# Tuning a nanobody against a Mur ligase domain

The target is a Mur ligase N-terminal catalytic domain-containing protein from the Terrabacteria group, and the sequence may cover just one domain. The binder is a nanobody (VHH) of 121 residues.

Target: MTYYFIGIKGSGMSSLAQIMHGLGYDVMGSDKNEHFFTEVELIKKGIKIVDFNADNIKENMIIVQGNAFNDDQKKW

Starting nanobody: QVQLVESGGGLVQAGGSLRLSCAASGFTSSYSYMHWYRQAPGKEREWVAAIDLKGKNTHYADSVKGRFTISRDNAKNTVYLQMNSLKPEDTAVYYCNVWNNRAKYPQSDYWGQGTQVTVSA

A model of the two together, with the target as the first chain:
Amino acid sequence: MTYYFIGIKGSGMSSLAQIMHGLGYDVMGSDKNEHFFTEVELIKKGIKIVDFNADNIKENMIIVQGNAFNDDQKKW
Amino acid sequence: QVQLVESGGGLVQAGGSLRLSCAASGFTSSYSYMHWYRQAPGKEREWVAAIDLKGKNTHYADSVKGRFTISRDNAKNTVYLQMNSLKPEDTAVYYCNVWNNRAKYPQSDYWGQGTQVTVSA
Repeated sequence: MTYYFIGIKGSGMSSLAQIMHGLGYDVMGSDKNEHFFTEVELIKKGIKIVDFNADNIKENMIIVQGNAFNDDQKKW
Repeated sequence: QVQLVESGGGLVQAGGSLRLSCAASGFTSSYSYMHWYRQAPGKEREWVAAIDLKGKNTHYADSVKGRFTISRDNAKNTVYLQMNSLKPEDTAVYYCNVWNNRAKYPQSDYWGQGTQVTVSA
């Protein structure tokens, strides 16, 4: 089972992803392909960061989504 | 398919230097970072360094910061790891790795075969 964070580099999302990873959960997420400072700790922990793509979503995933992506629809 | 080939490993005395290469083929703009990992005998694989697609952003594990430098040659699709001031604890097999940002399939995590680095006291 994988926790999939949409917008994983967001400050709240990145913090939660790191906590979940530290607890032993499988964690990954999507974000823009541009540098943002929050990615540093994610990379060091081996947390995968992928581009937004609906094809990243698999059956055994729990989707975690922040309010910043609610307005517009299909960023995955 | 992405293929990754590491080279440049060898035997070196403590304090010495080596330069590792990771040549990539089949590489597309679908990848955010190329990573180096290492695995010493009997230990778990550990992350060492990463560089983004454009070569602008680099990141290092604390244990190698200041000694190792990651760089890339975009024309050759090759990433380098310059390892200076080598210590016996740097002895490991070094692997390069990418994750496909357009991961249609979970197994799109690609690894090279590894290159052995041995640092003698």

The target site includes helical residues such as Glu39, Ile43, Lys44 and Asn56, the strand residue Met28, and loop residues such as Asn33, His35 and the stretch from Gly46 to Asp51. Numbering runs sequentially along each chain rather than following an antibody scheme.

Every structure and outcome here is a model's prediction, plausible but unverified by experiment. Each variant makes one or two swaps in the running best and is compared with it. We begin with the starting nanobody, which the model cannot place on the target with confidence.

## 1. Y33K and N100L

Is pairing Y33K in CDR1 with N100L in CDR3 favourable for binding? The prediction is unfavourable. The swaps trade an aromatic ring for a positive charge and a polar amide for a hydrophobic group. Neither design docks convincingly, so contacts cannot explain the drop, and the starting nanobody stays.

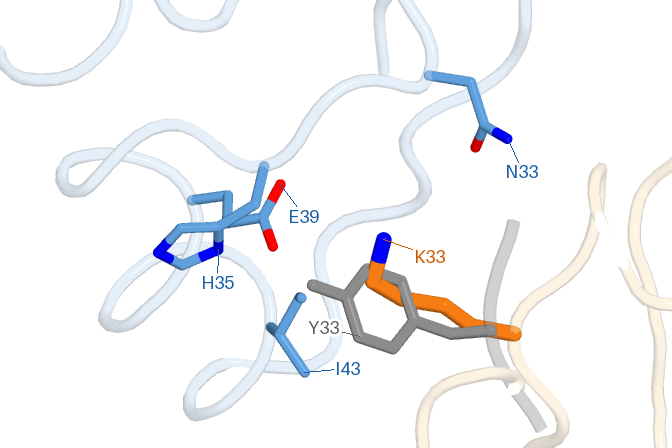
Y33K with the target's Asn33, His35, Glu39 and Ile43; close-ups show the old side chain in gray, the new one in orange and target residues in blue. Only one of the repeated predictions is pictured each time, with dashes for its possible hydrogen bonds; the text counts only contacts that most of the models share.

## 2. W99E

What's the likely effect of W99E in CDR3? Likely a loss in binding. A large aromatic side chain becomes a smaller, acidic one. The binder's placement remains uncertain, leaving no dependable contacts to interpret, and the swap is dropped.

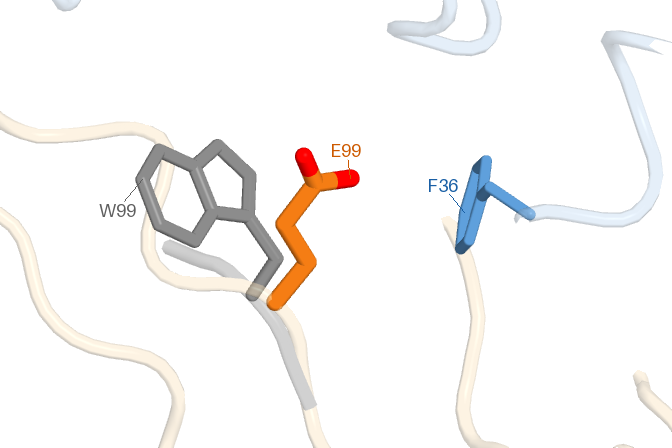
W99E with the target's Phe36, the old binder overlaid on the new pose.

## 3. D109Q

How does D109Q in CDR3 affect affinity for the target? Predicted affinity decreases. Glutamine lengthens the side chain and removes its negative charge. Without a reliable complex for either design, the cause stays open, and we keep Asp109.

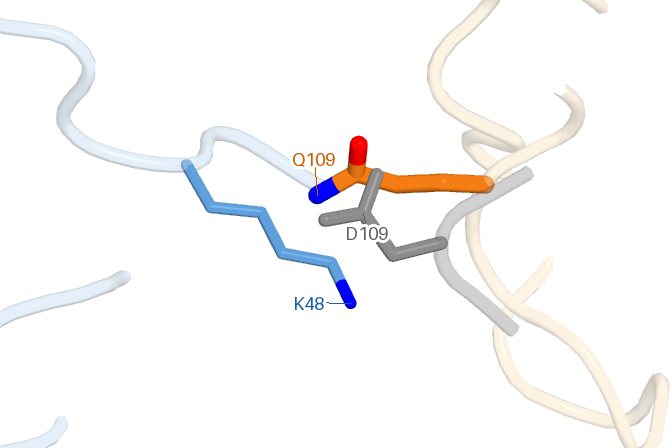
D109Q with the target's Lys48.

## 4. N57F

Does N57F in CDR2 help or hurt binding? It is predicted to help. The model now settles on a pose, with the binder's Phe57 resting against the target's His35. A phenyl ring offers histidine a broad, flat surface that asparagine lacks, which may be what anchors the complex. This variant becomes the running best.

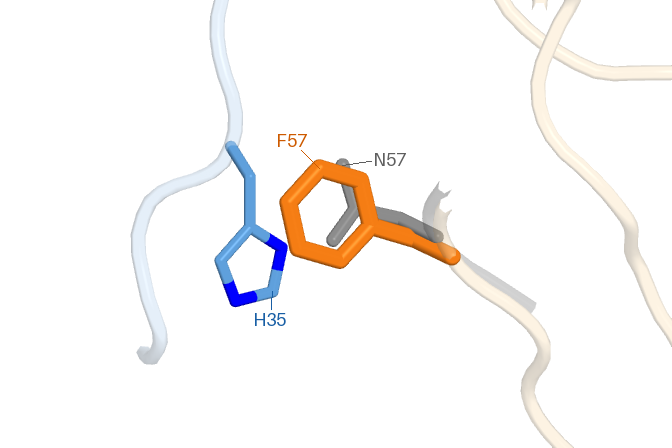
N57F with the target's His35.

## 5. Y33S and S108R

What should we expect from Y33S in CDR1 together with S108R in CDR3? Likely a large loss in binding. In the running best, Tyr33 hydrogen-bonds to the target's Glu39 and leans on both Glu39 and Ile43, while Ser108 has no lasting partner.

After the swaps, the pose is no longer trustworthy. Serine keeps a hydroxyl but probably lacks tyrosine's reach, although the bulky new arginine could also be responsible. Neither swap is kept.

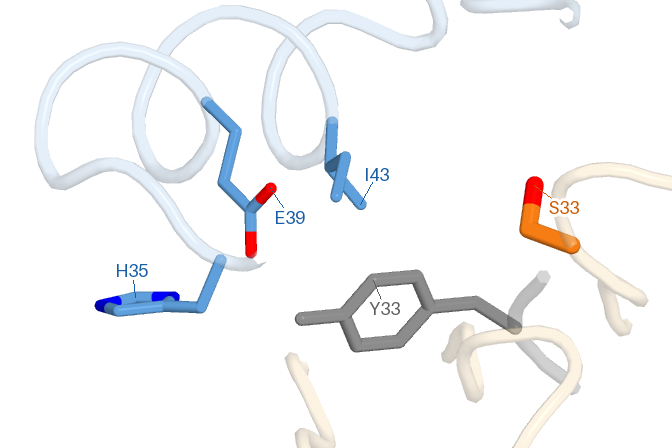
Y33S with the target's His35, Glu39 and Ile43.

## 6. H59N and N100L

What happens to affinity with H59N in CDR2 and N100L in CDR3? It decreases in the model. The binder's His59 sits against the target's Val40, whereas asparagine only grazes Val40 and Ile43. Asn100 brushes the target's Lys48 and Val50, but leucine finds no steady contact.

The pose shifts too, and the binder's Ala103 leaves the target's Asn56. The fit looks looser, though we cannot say which swap is the cause. The running best stands.

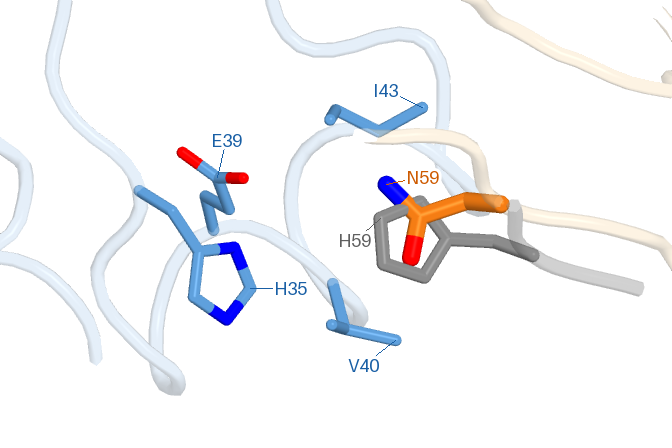
H59N with the target's His35, Glu39, Val40 and Ile43.

## 7. N101R and K104L

Are N101R and K104L, both in CDR3, favourable or unfavourable together? Favourable, by prediction. The binder's Asn101 already hydrogen-bonds to the target's Asp51, including a backbone-to-backbone link. Arginine keeps that link and forms a salt bridge with Asp51. It also reaches the target's backbone at Asp31, Lys32 and Ile49, and lies along Asn33, Ile49, Val50 and Asp51.

At binder position 104, a backbone hydrogen bond to the target's Lys58 gives way to leucine nestling against Asp55 and Asn56, which the binder's Ala103 no longer touches. Arginine's long, charged side chain looks well suited to this polar patch, but the gain belongs to the pair. Both swaps carry forward.

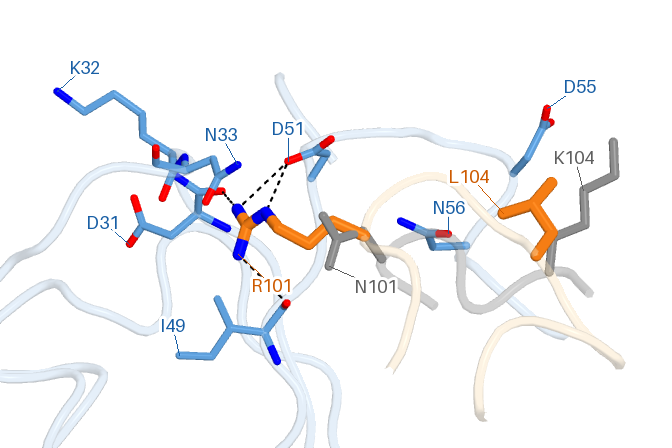
N101R and K104L with the target's Asp31, Lys32, Asn33, Ile49, Asp51, Asp55 and Asn56.

## 8. Y31R and A50K

What is the likely result of Y31R in CDR1 plus A50K in CDR2? Binding probably falls sharply. The binder's Tyr31 only skims the target's Asn33, and Ala50 only skims Ile43, yet with both replaced the model cannot dock the binder reliably. A long, charged lysine may fit poorly beside the hydrophobic Ile43, but those faint contacts don't settle the matter. Both swaps are discarded.

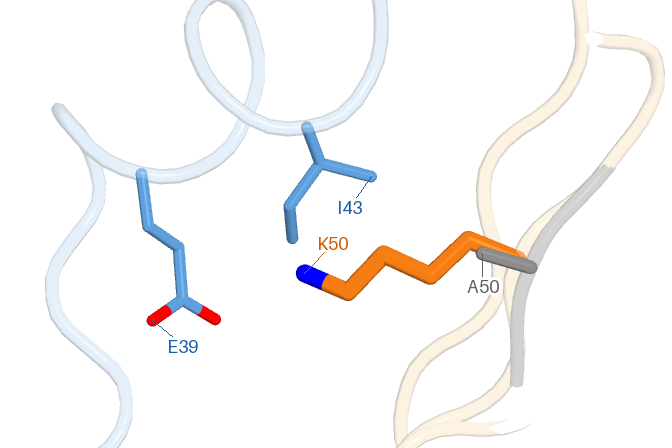
A50K with the target's Glu39 and Ile43, the variant overlaid on the earlier design's pose.

## 9. W99Y

How does affinity respond to W99Y in CDR3? It is predicted to increase. Like tryptophan, tyrosine lies against the target's Lys48 and hydrogen-bonds to the backbone of Ile49.

The differences appear elsewhere. The binder's Asp62 gains a salt bridge with the target's Lys44, and the backbone of the binder's Arg102 gains hydrogen bonds to Asn53 and Asn56. Perhaps the slimmer ring does the same local job while letting the nanobody settle more closely. Tyr99 joins the running best.

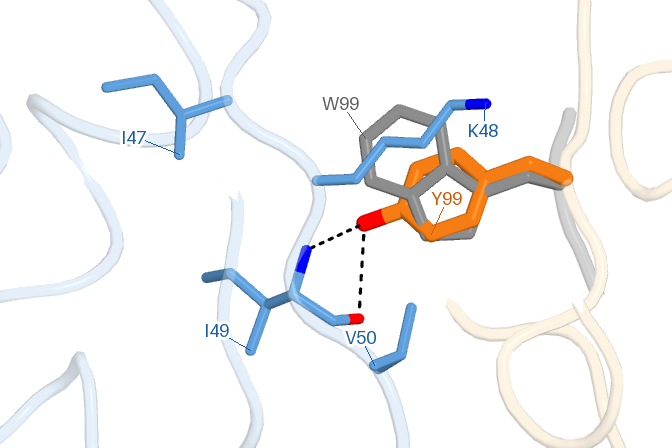
W99Y with the target's Ile47, Lys48, Ile49 and Val50.

## 10. R101N and D109G

Is combining R101N and D109G in CDR3 good or bad for binding? The model finds it strongly unfavourable. In the running best, Arg101 forms a salt bridge with the target's Asp51, and Asp109 forms one with the target's Lys48. The swaps remove both charges, and no dependable pose remains. Those pairings probably help hold CDR3 in place, though this variant cannot separate their roles. We keep both residues.

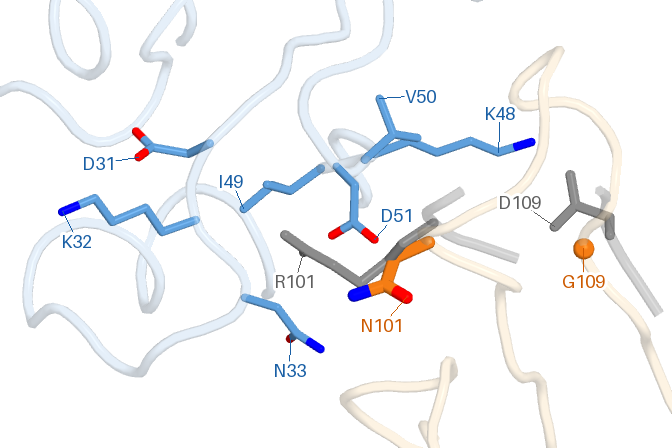
R101N and D109G with the target's Asp31, Lys32, Asn33, Lys48, Ile49, Val50 and Asp51.

## 11. D109W

What is D109W in CDR3 likely to do? Likely weaken binding a great deal. Tryptophan rests against the target's Lys48 but cannot replace aspartate's salt bridge. The binder's Asp62 also loses the target's Lys44, and its Arg102 loses the backbone bonds to Asn53 and Asn56.

New contacts, from the binder's Tyr99 to Ile49 and from Arg102 to Asp51, do not compensate. Charge seems to matter more than surface area here, so Asp109 stays.

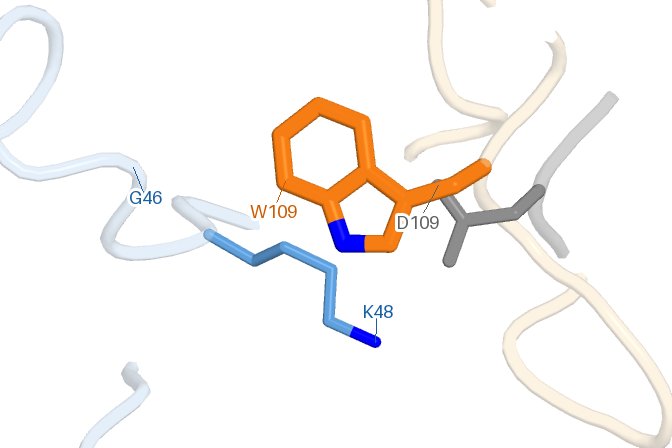
D109W with the target's Gly46 and Lys48.

## 12. Y33H and L104K

What do Y33H in CDR1 and L104K in CDR3 do to affinity? Computed affinity increases. Histidine preserves the hydrogen bond to the target's Glu39 and the contact with Ile43, though it no longer leans on Glu39. Leu104 had been touching the target's Met28, Val50 and Asn56, with a backbone bond to Asn56; the restored lysine holds nothing steadily.

Nearby, the binder's Tyr105 picks up Met28, Tyr99 meets Ile49, and Arg102 forms a salt bridge with Asp51. Arg101 gives up its bonds to the target's Asp31 and Lys32, and Arg102 its bond to Asn53. This rearrangement may explain the gain, but neither swap can be credited alone. Both enter the running best.

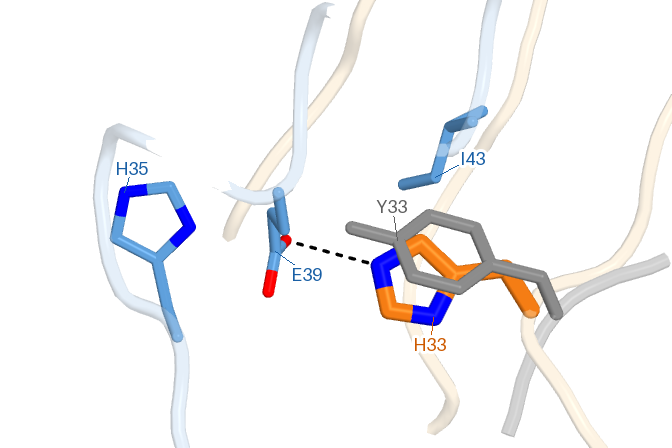
Y33H with the target's His35, Glu39 and Ile43.

## 13. Y99N

Does Y99N in CDR3 favour binding? No, it is predicted to be very unfavourable. The binder's Tyr99 covers the target's Lys48 and Ile49 and bonds to the Ile49 backbone, while asparagine makes no lasting contact, probably because it is too short.

The binder's His33 also loses its bond to Glu39, Arg102 its bridge to Asp51, and Tyr105 its contact with Met28. Scattered gains, such as the binder's His59 meeting Ile43, fall short, and tyrosine stays.

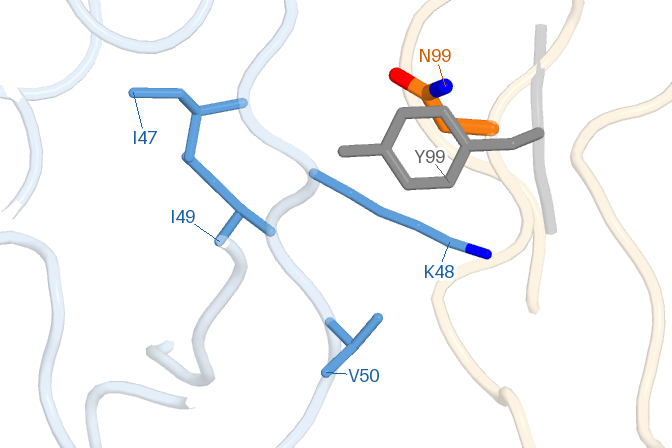
Y99N with the target's Ile47, Lys48, Ile49 and Val50.

## 14. Y99R

What's the likely effect of Y99R at the same position? Likely a steep loss in binding. Arginine only brushes the target's Gly46, Ile47 and Lys48, and the bond to Ile49 disappears. The binder's His33 loses its bond to Glu39, and Gln107 lets go of Val50 and Asn56, although Arg101 and Ser108 gain hydrogen bonds.

Length alone apparently cannot replace the ring, and a positive charge may be unwelcome beside the target's Lys48. The running best is unchanged.

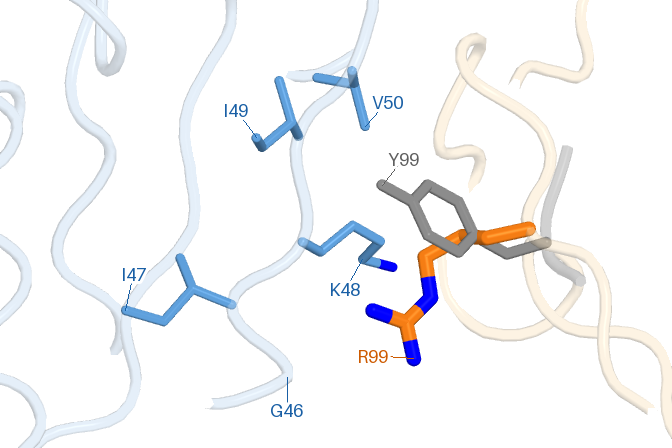
Y99R with the target's Gly46, Ile47, Lys48, Ile49 and Val50.

## 15. R101L and D109N

How does affinity change with R101L and D109N in CDR3? Predicted affinity drops steeply, and the model loses confidence in the pose. Leucine cannot reproduce arginine's salt bridge with the target's Asp51 or its hydrogen bond to Asn33. Asparagine has aspartate's shape but no charge to offer the target's Lys48. Either loss could be decisive, and neither swap is kept.

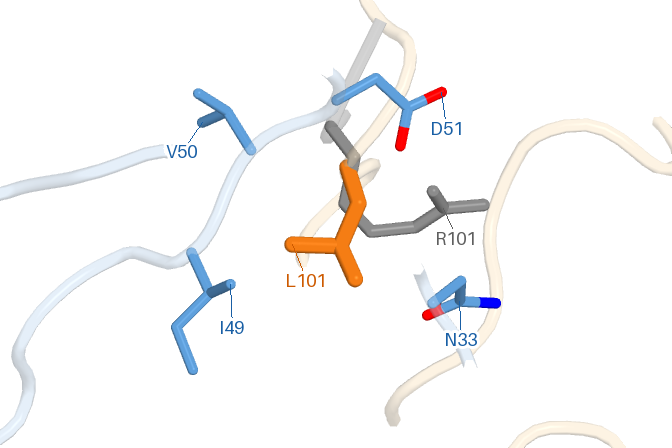
R101L with the target's Asn33, Ile49, Val50 and Asp51, the variant overlaid on the earlier design's pose.

## 16. Y99H and R102K

Are Y99H and R102K in CDR3 favourable as a pair? They are predicted to be strongly unfavourable. Histidine still touches the target's Lys48 and bonds to the Ile49 backbone, though it no longer lies against Ile49. Lysine retains the salt bridge with the target's Asp51, and the binder's Arg101 gains a bond to Asp31.

The clearest loss is at the binder's Gln107, which releases Lys48, Val50 and Asn56. Conservative swaps may thus unsettle a neighbour, though we cannot tell which one does so. Both are dropped.

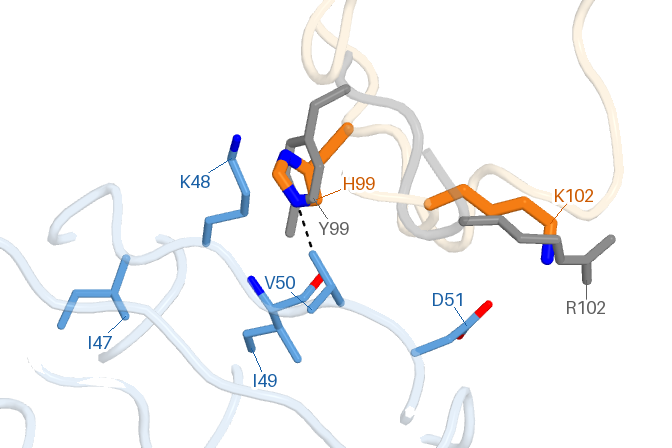
Y99H and R102K with the target's Ile47, Lys48, Ile49, Val50 and Asp51.

## 17. R101N

What should we expect from R101N in CDR3 by itself? Likely a large loss in binding. Asparagine keeps the hydrogen bond to the target's Asn33 and the backbone link to Asp51, but loses the salt bridge and the close fit along Asn33, Val50 and Asp51.

The binder's His33, Tyr99 and Tyr105 also shed contacts, while Ala103 gains one with the target's Asn53. This swap isolates Arg101 and suggests that its charge and length support the wider interface. Arginine stays.

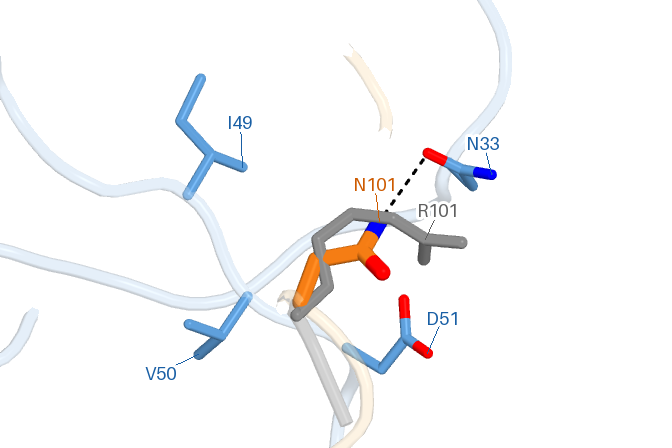
R101N with the target's Asn33, Ile49, Val50 and Asp51.

## The resulting design

The overall best is variant 12, which carries Y33H, N57F, W99Y and N101R, with position 104 back at its original lysine. It is predicted to bind far better than the starting nanobody, with a confidently modelled interface.

Final nanobody: QVQLVESGGGLVQAGGSLRLSCAASGFTSSYSHMHWYRQAPGKEREWVAAIDLKGKFTHYADSVKGRFTISRDNAKNTVYLQMNSLKPEDTAVYYCNVYNRRAKYPQSDYWGQGTQVTVSA

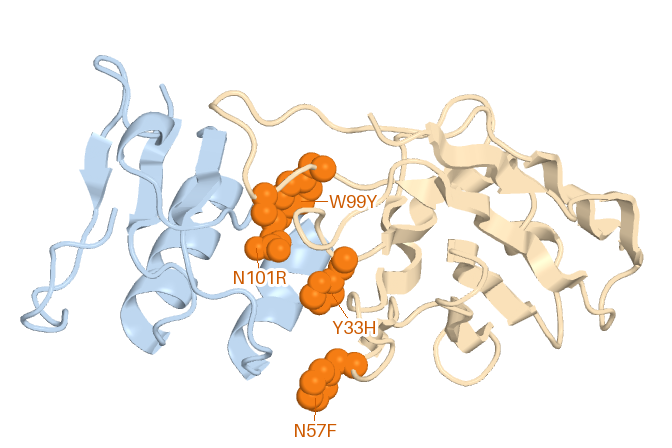
The whole final complex, with the target in pale blue, the binder in pale orange and side chains that differ from the start as orange spheres.

## What this target wants

The predictions favour a CDR3 that follows the target from Lys48 to Asp51 with complementary charges. That means arginine at binder position 101, joined by Arg102, facing Asp51, and aspartate at 109 facing Lys48. At 99 they favour a sizeable aromatic that can hydrogen-bond to the target's Ile49 backbone, with tyrosine ahead of tryptophan.

Outside CDR3, the model favours phenylalanine at binder position 57 against the target's His35. At 33, a hydrogen-bonding ring such as histidine or tyrosine suits the target's Glu39 and Ile43.

Other supporting residues were never varied: the binder's Tyr105 against the target's Met28, Lys58 and Met61, Gln107 along Lys48, Val50 and Asn56, and framework Trp47 against Ile43 and Lys44. The binder's Lys65 sits near the target's Lys44, a possible repulsion that remains untested.

The predictions argue against removing the charge at binder position 101 or 109 and against short or charged side chains at 99. Serine at 33 and lysine at 50 also look risky, though each was tried only alongside another swap.